Substitutions in a minibinder against an archaeal DUF1844 protein

The target was a DUF1844 domain-containing protein from Archaea.

Target sequence: MGRTAPTYRYLVDMVVAEWGPYRRALRTADREVFDRMVNHAREYASAGSNLADLDPTVPIMLSIMLAQEAELVRLRRALEDLRDERGQGSTG

Starting binder sequence: MKYKIIIEAKAVKRFKEDGRDFVKYAGTATIIDENGKIYDTVTANDYILDSPVSIEEAKNHILNYVKKLLQ

Every structure and outcome described here came from a model's prediction, not from an experiment.

The first candidate carried Thr43Ser and Asp46Leu, both in the binder's third strand. Thr43 had made a backbone hydrogen bond to target Asp35, while Asp46 had sat near the like charge of target Glu43. Compared with the parent sequence, here the starting design, the pair produced much looser predicted binding. No reliable binding arrangement emerged, so any relief of charge repulsion was apparently not enough.

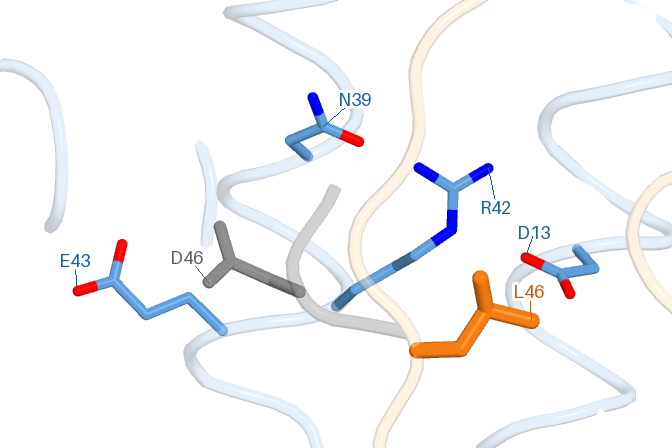
Asp46Leu overlaid on the parent's pose, with the old side chain gray, the new one orange, and target Asp13, Asn39, Arg42 and Glu43 blue. Dashes in these pictures mark polar contacts in a single prediction; only those that persist from model to model count as bonds in the text.

The next candidate combined Asp50Met and Ser51Pro in a binder loop with Lys68Phe and Leu69Asp in its helix. Asp50 had grazed the target, and Ser51 had made no lasting contact. Lys68 had rested on target Met14 and Ala17, and Leu69 on target Gly20 and Arg23. Versus the parent, this candidate was predicted to bind far worse. It could not be placed with confidence, perhaps because a carboxylate replaced a nonpolar packing residue.

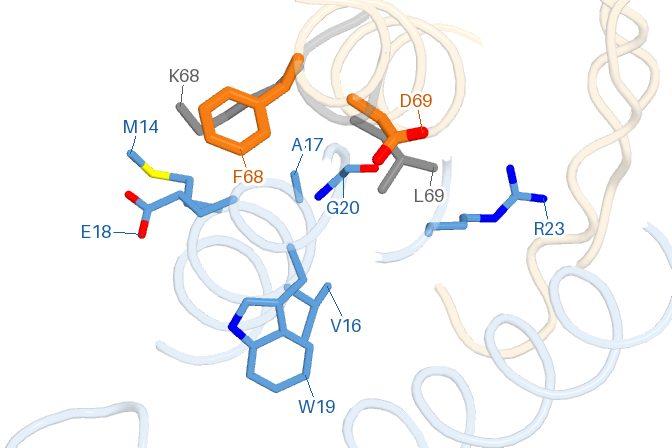
Leu69Asp and Lys68Phe overlaid on the parent's pose near target Met14, Ala17, Gly20 and Arg23.

Arg20Val, Asn45Glu, Asp50Ser and Ser51Gln followed. Of these binder positions, only Asn45 had held a substantial contact, a backbone hydrogen bond to target Asn39. Applied to the parent, the substitutions disfavored modelled binding. The binder adopted a different pose, with Glu45 merely brushing target Thr7, which suggested that the strand's original alignment mattered.

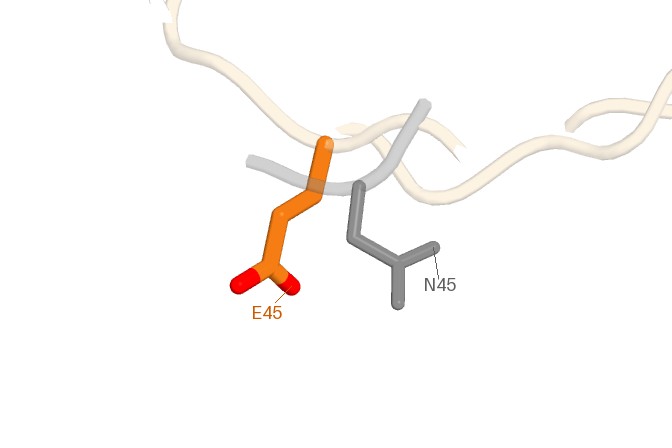
Asn45Glu, with the parent binder overlaid on the candidate's pose.

Asp40Gly and Leu69Arg altered the binder's third strand and helix. Asp40 had formed salt bridges with target Arg23 and Arg31, and Leu69 had lain against target Gly20 and Arg23. Compared with the parent, they produced far looser computed binding. No dependable complex was found. Removing a negative charge and adding a positive one beside target arginines plausibly both hurt.

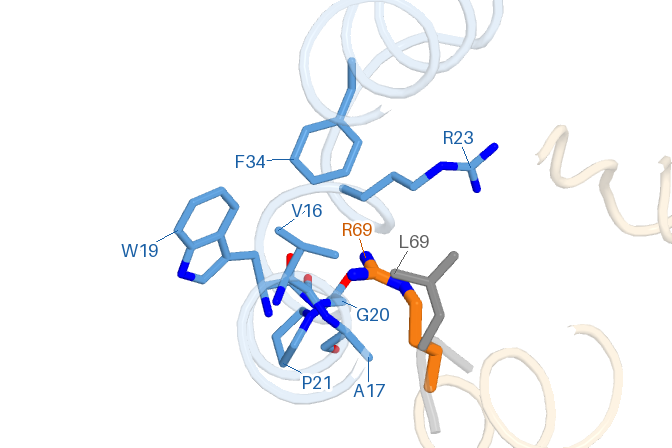
Leu69Arg overlaid on the parent's pose near target Ala17, Gly20 and Arg23.

Another candidate brought together Asn45Tyr, Tyr47Phe, Ser51Thr and Leu69His. Binder Tyr47 had hydrogen-bonded to target Asp13 and packed against it and Arg42, while binder Asn45 and Leu69 had held the contacts already described. Versus the parent, it was expected to bind much worse. Its placement was uncertain, so the missing tyrosine hydroxyl could not be singled out.

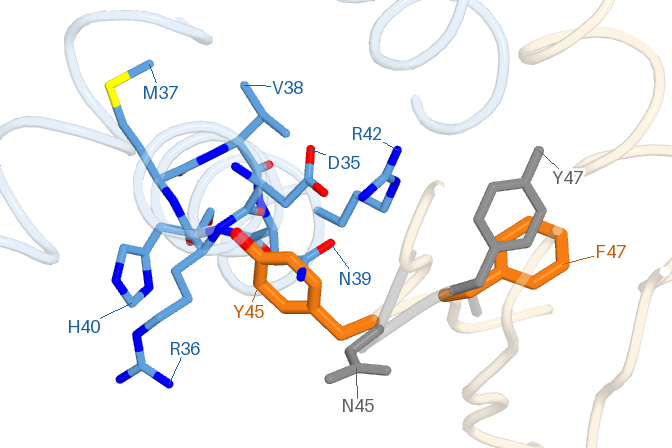
Tyr47Phe and Asn45Tyr overlaid on the parent's pose near target Asp35, Asn39 and Arg42.

Next, the binder loop received Asp50Gln and Pro52Asn, and the helix Tyr65Asp and Leu69Val. The loop residues had contributed little contact, whereas Tyr65 had covered target Asp13, Val16, Ala17 and Arg42, a helical turn from binder Leu69. Applied to the parent, the set strongly disfavored predicted binding. The model found no convincing pose. Replacing a broad ring with an acid beside target Asp13 was a likely contributor.

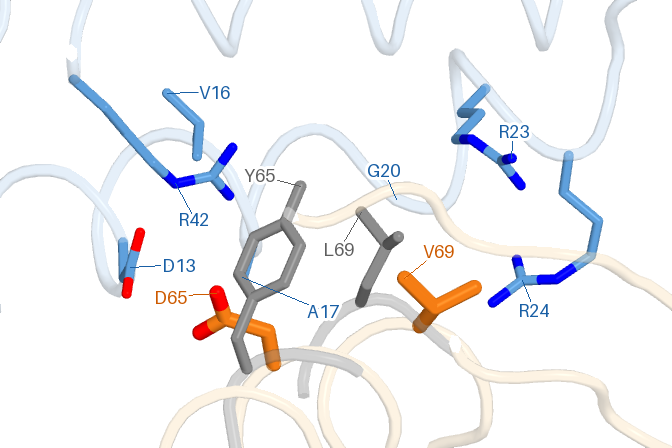
Tyr65Asp and Leu69Val overlaid on the parent's pose near target Asp13, Val16, Ala17 and Arg23.

Asp40Glu was then paired with Lys68Gly. Binder Asp40 had bridged target Arg23 and Arg31, and Lys68 had leaned on target Met14 and Ala17. Compared with the parent, the pair produced looser modelled binding. Glu40 kept the salt bridges, but Gly68 only skimmed target Ala17. Binder Tyr65 also lost its packing on target Ala17, as did binder Leu69 on target Gly20. Glycine, which lacks a side chain and destabilizes helices, seemed the likelier cause.

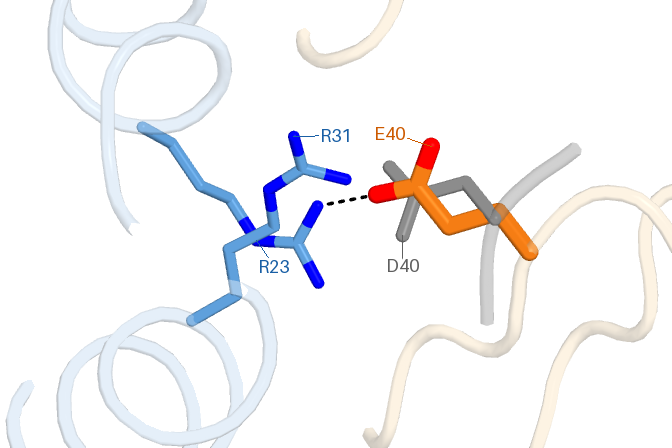
Asp40Glu with target Arg23 and Arg31.

The next substitutions were Ser51Gln and Leu69Ala. Binder Ser51 had lacked a stable partner, while Leu69 had touched target Gly20 and Arg23. Versus the parent, this candidate bound far worse in the prediction. No trustworthy pose remained. Alanine was probably too short to replace leucine's packing, although the loop change could not be excluded.

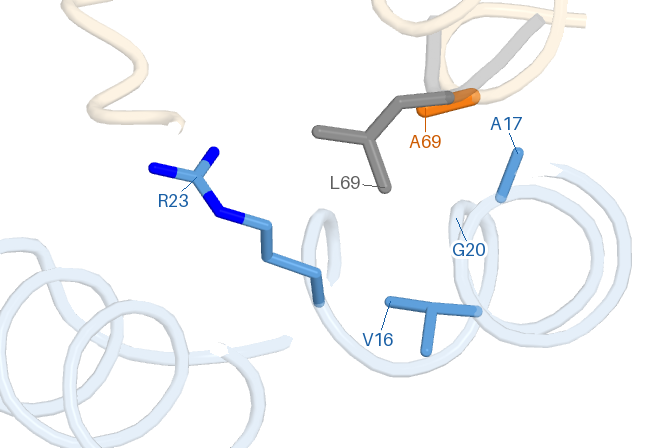
Leu69Ala with target Val16, Ala17, Gly20 and Arg23.

Asp40Tyr, Asp46Gln, Ile48Val and Asp50Ile came together. Binder Asp40 had paired with target Arg23 and Arg31, Asp46 had neighbored target Glu43, Ile48 had rested on target Arg9, and Asp50 had grazed the target's N-terminus. Applied to the parent, they heavily disfavored computed binding. The complex was poorly defined, with the loss of the bridging acid one plausible explanation.

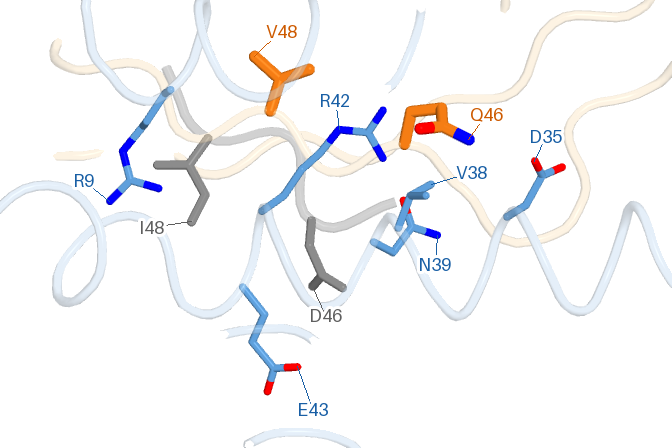
Asp46Gln and Ile48Val overlaid on the parent's pose near target Arg9, Asn39, Arg42 and Glu43.

The starting design, still the parent, next received Tyr39Trp, Asp46Tyr, Tyr47Trp and Lys68Leu. Binder Tyr39 had lightly touched target Arg24 and Arg31, and Asp46 had sat near target Glu43. Tyr47 had engaged target Asp13 and Arg42, and Lys68 target Met14 and Ala17. Compared with the parent, these substitutions produced much tighter predicted binding, and all four were carried forward in the new parent sequence.

The pose shifted. Binder Tyr46 took over the hydrogen bond to target Asp13 and the packing against Asp13 and Arg42, while Trp47 lay on target Arg42 and Glu43. Trp39 settled against target Arg24, Leu68 kept the lysine's partners, and binder Asn45 added packing on target Asn39. Some packing disappeared: binder Ile48, Tyr65 and Leu69 left target Arg9, Arg42 and Gly20, respectively. Aromatic rings lie well along arginine side chains, and this, together with reduced repulsion, may have explained the gain, though no substitution was tested alone.

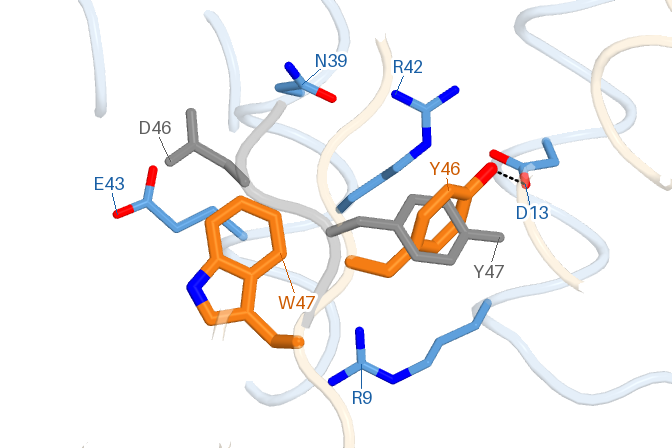
Tyr47Trp and Asp46Tyr near target Asp13, Arg42 and Glu43, with the earlier binder overlaid on the candidate's pose.

Tyr46His, Trp47Ile, Val53Asn and Tyr65Phe were made in this parent. Binder Tyr46 and Trp47 had together spanned target Asp13, Arg42 and Glu43, Tyr65 had covered target Asp13, Val16 and Ala17, and loop residue Val53 had no regular partner. Versus the parent, the candidate was predicted to bind far worse. His46 packed on target Asn39, Arg42 and Glu43 without bonding to Asp13, Ile47 retained only target Arg42, and Phe65 lost target Ala17. Binder Leu68 lost its packing too. New contacts from binder Asn45, His61 and Leu69 apparently could not make up for the smaller side chains.

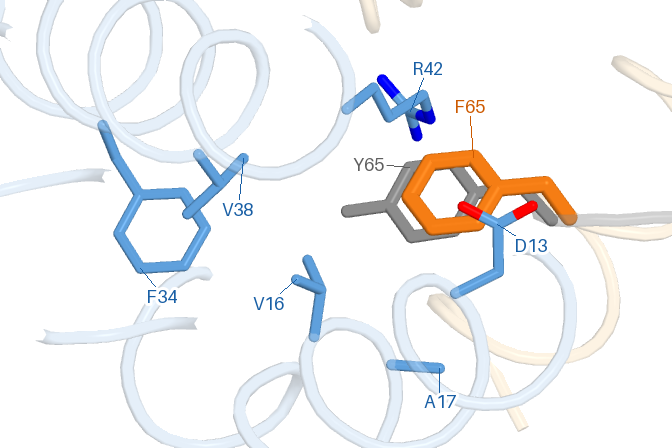
Tyr65Phe with target Asp13, Val16, Ala17 and Arg42.

Leu68Trp and Leu69Tyr changed the end of the binder helix, where Leu68 had touched target Met14 and Ala17, and Leu69 only Ala17. Applied to the parent, the pair favored modelled binding, and both were carried forward. Trp68 spread across target Tyr10, Asp13 and Met14. Tyr69 packed along target Gly20, Arg23 and Arg24, with a hydrogen bond to Arg23 and a backbone hydrogen bond to Arg24. Binder Thr43 also gained a hydrogen bond to target Asp35. The larger rings probably covered the target's helical surface more fully, with tyrosine using the room over its glycine.

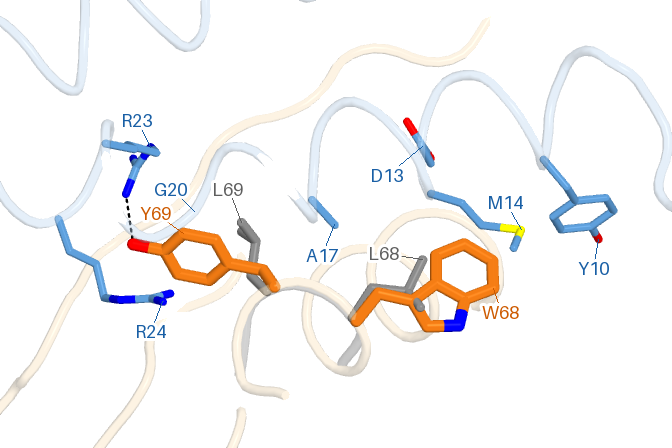
Leu68Trp and Leu69Tyr with target Tyr10, Asp13, Met14, Gly20, Arg23 and Arg24.

The updated parent received Trp39Tyr and Trp47Ser. Binder Trp39 had rested on target Arg24, and Trp47 on target Arg42 and Glu43. Compared with that parent, the substitutions produced far looser computed binding. The binder could not be positioned reliably. Since tyrosine at 39 had allowed a defined pose at the start, losing the ring at 47 was the stronger suspect.

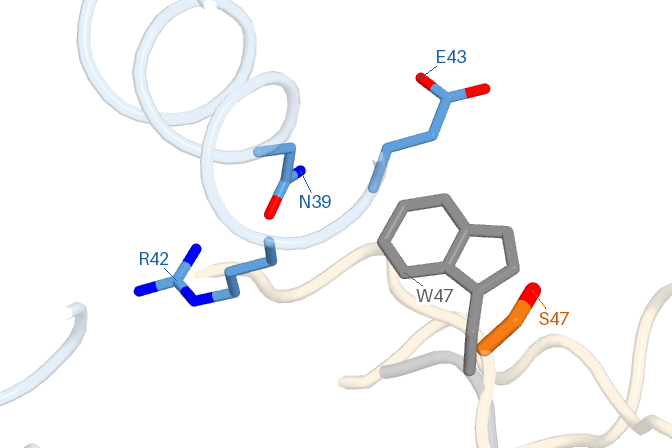
Trp47Ser overlaid on the parent's pose near target Asn39, Arg42 and Glu43.

Asn45Phe and Tyr69Leu followed. Binder Asn45 had engaged target Asn39, and Tyr69 target Gly20, Arg23 and Arg24. Versus the parent, this candidate was expected to bind much worse. Phe45 preserved both the backbone hydrogen bond and the packing, whereas Leu69 reached only target Ala17 and Gly20. The loss therefore probably reflected the missing contacts with the target arginines.

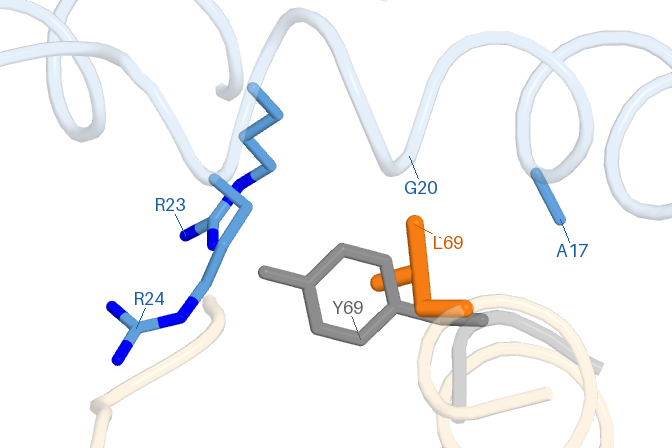
Tyr69Leu with target Ala17, Gly20, Arg23 and Arg24.

Another candidate combined Asp40Val, Ala44Ser, Tyr46Phe and Tyr69Leu. Binder Ala44 had only grazed target Asn39 and Arg42, but the others had supplied salt bridges or hydrogen bonds to target Asp13, Arg23, Arg24 and Arg31. Applied to the parent, the set strongly disfavored predicted binding. No clear pose emerged, possibly because a carboxylate and both tyrosine hydroxyls were removed at once.

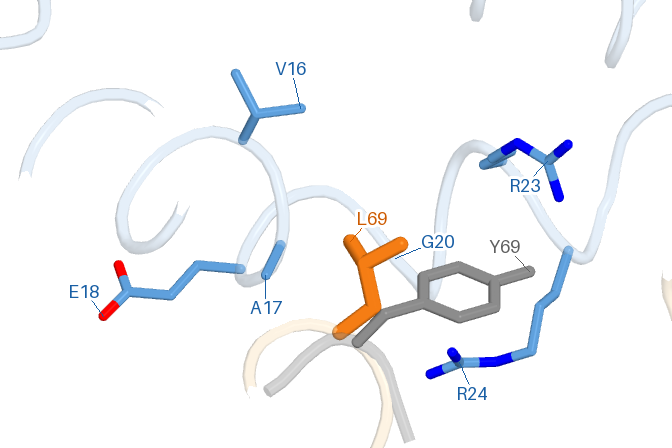
Tyr69Leu overlaid on the parent's pose near target Ala17, Gly20, Arg23 and Arg24.

Asp40Glu and Val42Phe both lay in the binder's third strand. Asp40 had bridged target Arg23 and Arg31, while Val42 had scarcely reached target Arg23 and Asp35. Compared with the parent, they produced much looser modelled binding. The arrangement of the complex was uncertain. Glutamate had preserved the bridges earlier, so crowding by phenylalanine was plausible, although both candidates containing Glu40 lost ground.

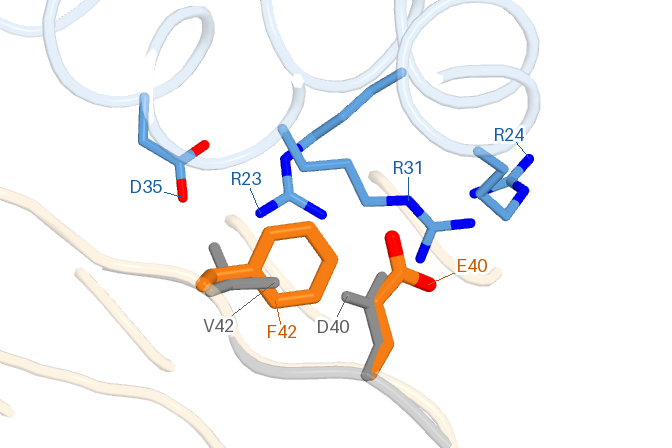
Asp40Glu and Val42Phe overlaid on the parent's pose near target Arg23, Arg24, Arg31 and Asp35.

Asn45Gln was paired with Trp68Arg. Binder Asn45 had held target Asn39, and Trp68 had covered target Tyr10, Asp13 and Met14. Versus the parent, the candidate was predicted to bind worse. In a shifted pose, Gln45 hydrogen-bonded to target Asp35 and Arg42, Arg68 formed a salt bridge with target Glu18, and binder Glu17 and Asp18 gained contacts. However, binder Thr43 lost its hydrogen bonding to target Asp35, as did binder Tyr46 to target Asp13. The new interactions seemed to be worth less than those they displaced.

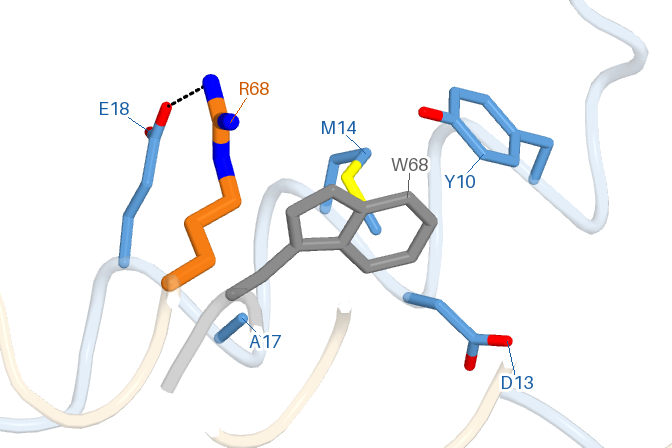
Trp68Arg with target Tyr10, Asp13, Met14, Ala17 and Glu18.

The best design overall carried Tyr39Trp, Asp46Tyr, Tyr47Trp, Lys68Trp and Leu69Tyr. It was predicted to bind far better than the starting design, with a confidently modelled interface.

Final binder sequence: MKYKIIIEAKAVKRFKEDGRDFVKYAGTATIIDENGKIWDTVTANYWILDSPVSIEEAKNHILNYVKWYLQ

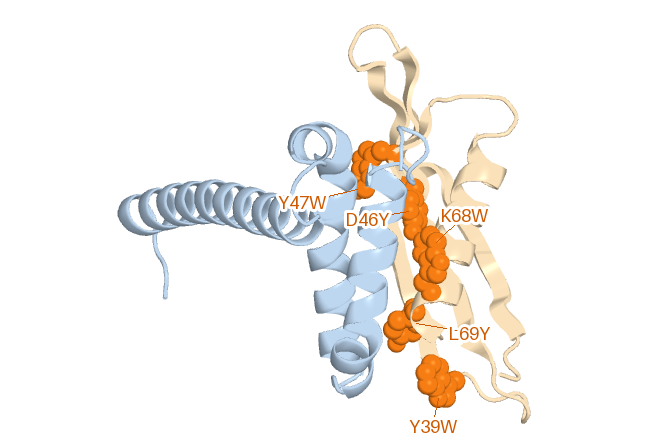
The whole final complex, with the target pale blue, the binder pale orange and side chains that differ from the start as orange spheres.

The predictions favored a binder that met this target's helices with a strand and a helix. Along the binder strand, they favored aspartate at 40 for target Arg23 and Arg31, and backbone hydrogen bonds from Thr41, Thr43 and Asn45 to target Arg23, Asp35 and Asn39. Large rings flanked these: tryptophan at 39 for target Arg24, tyrosine at 46 for target Asp13 and Arg42, and tryptophan at 47 for target Arg42 and Glu43. On the binder helix, where His61 rested on target Tyr10, they favored broad aromatic side chains at 65 and 68 over the target surface from Tyr10 to Ala17, and at 69 a tyrosine able to pack and hydrogen-bond near target Arg23 and Arg24.

Because substitutions always came in groups, these individual preferences remained inferences. The predictions disfavored candidates that replaced binder Asp40, shrank the side chains at 47, 65 or 69, put glycine at 68, placed acids on the helix's contact face, or traded the strand's hydrogen bonds for new salt bridges.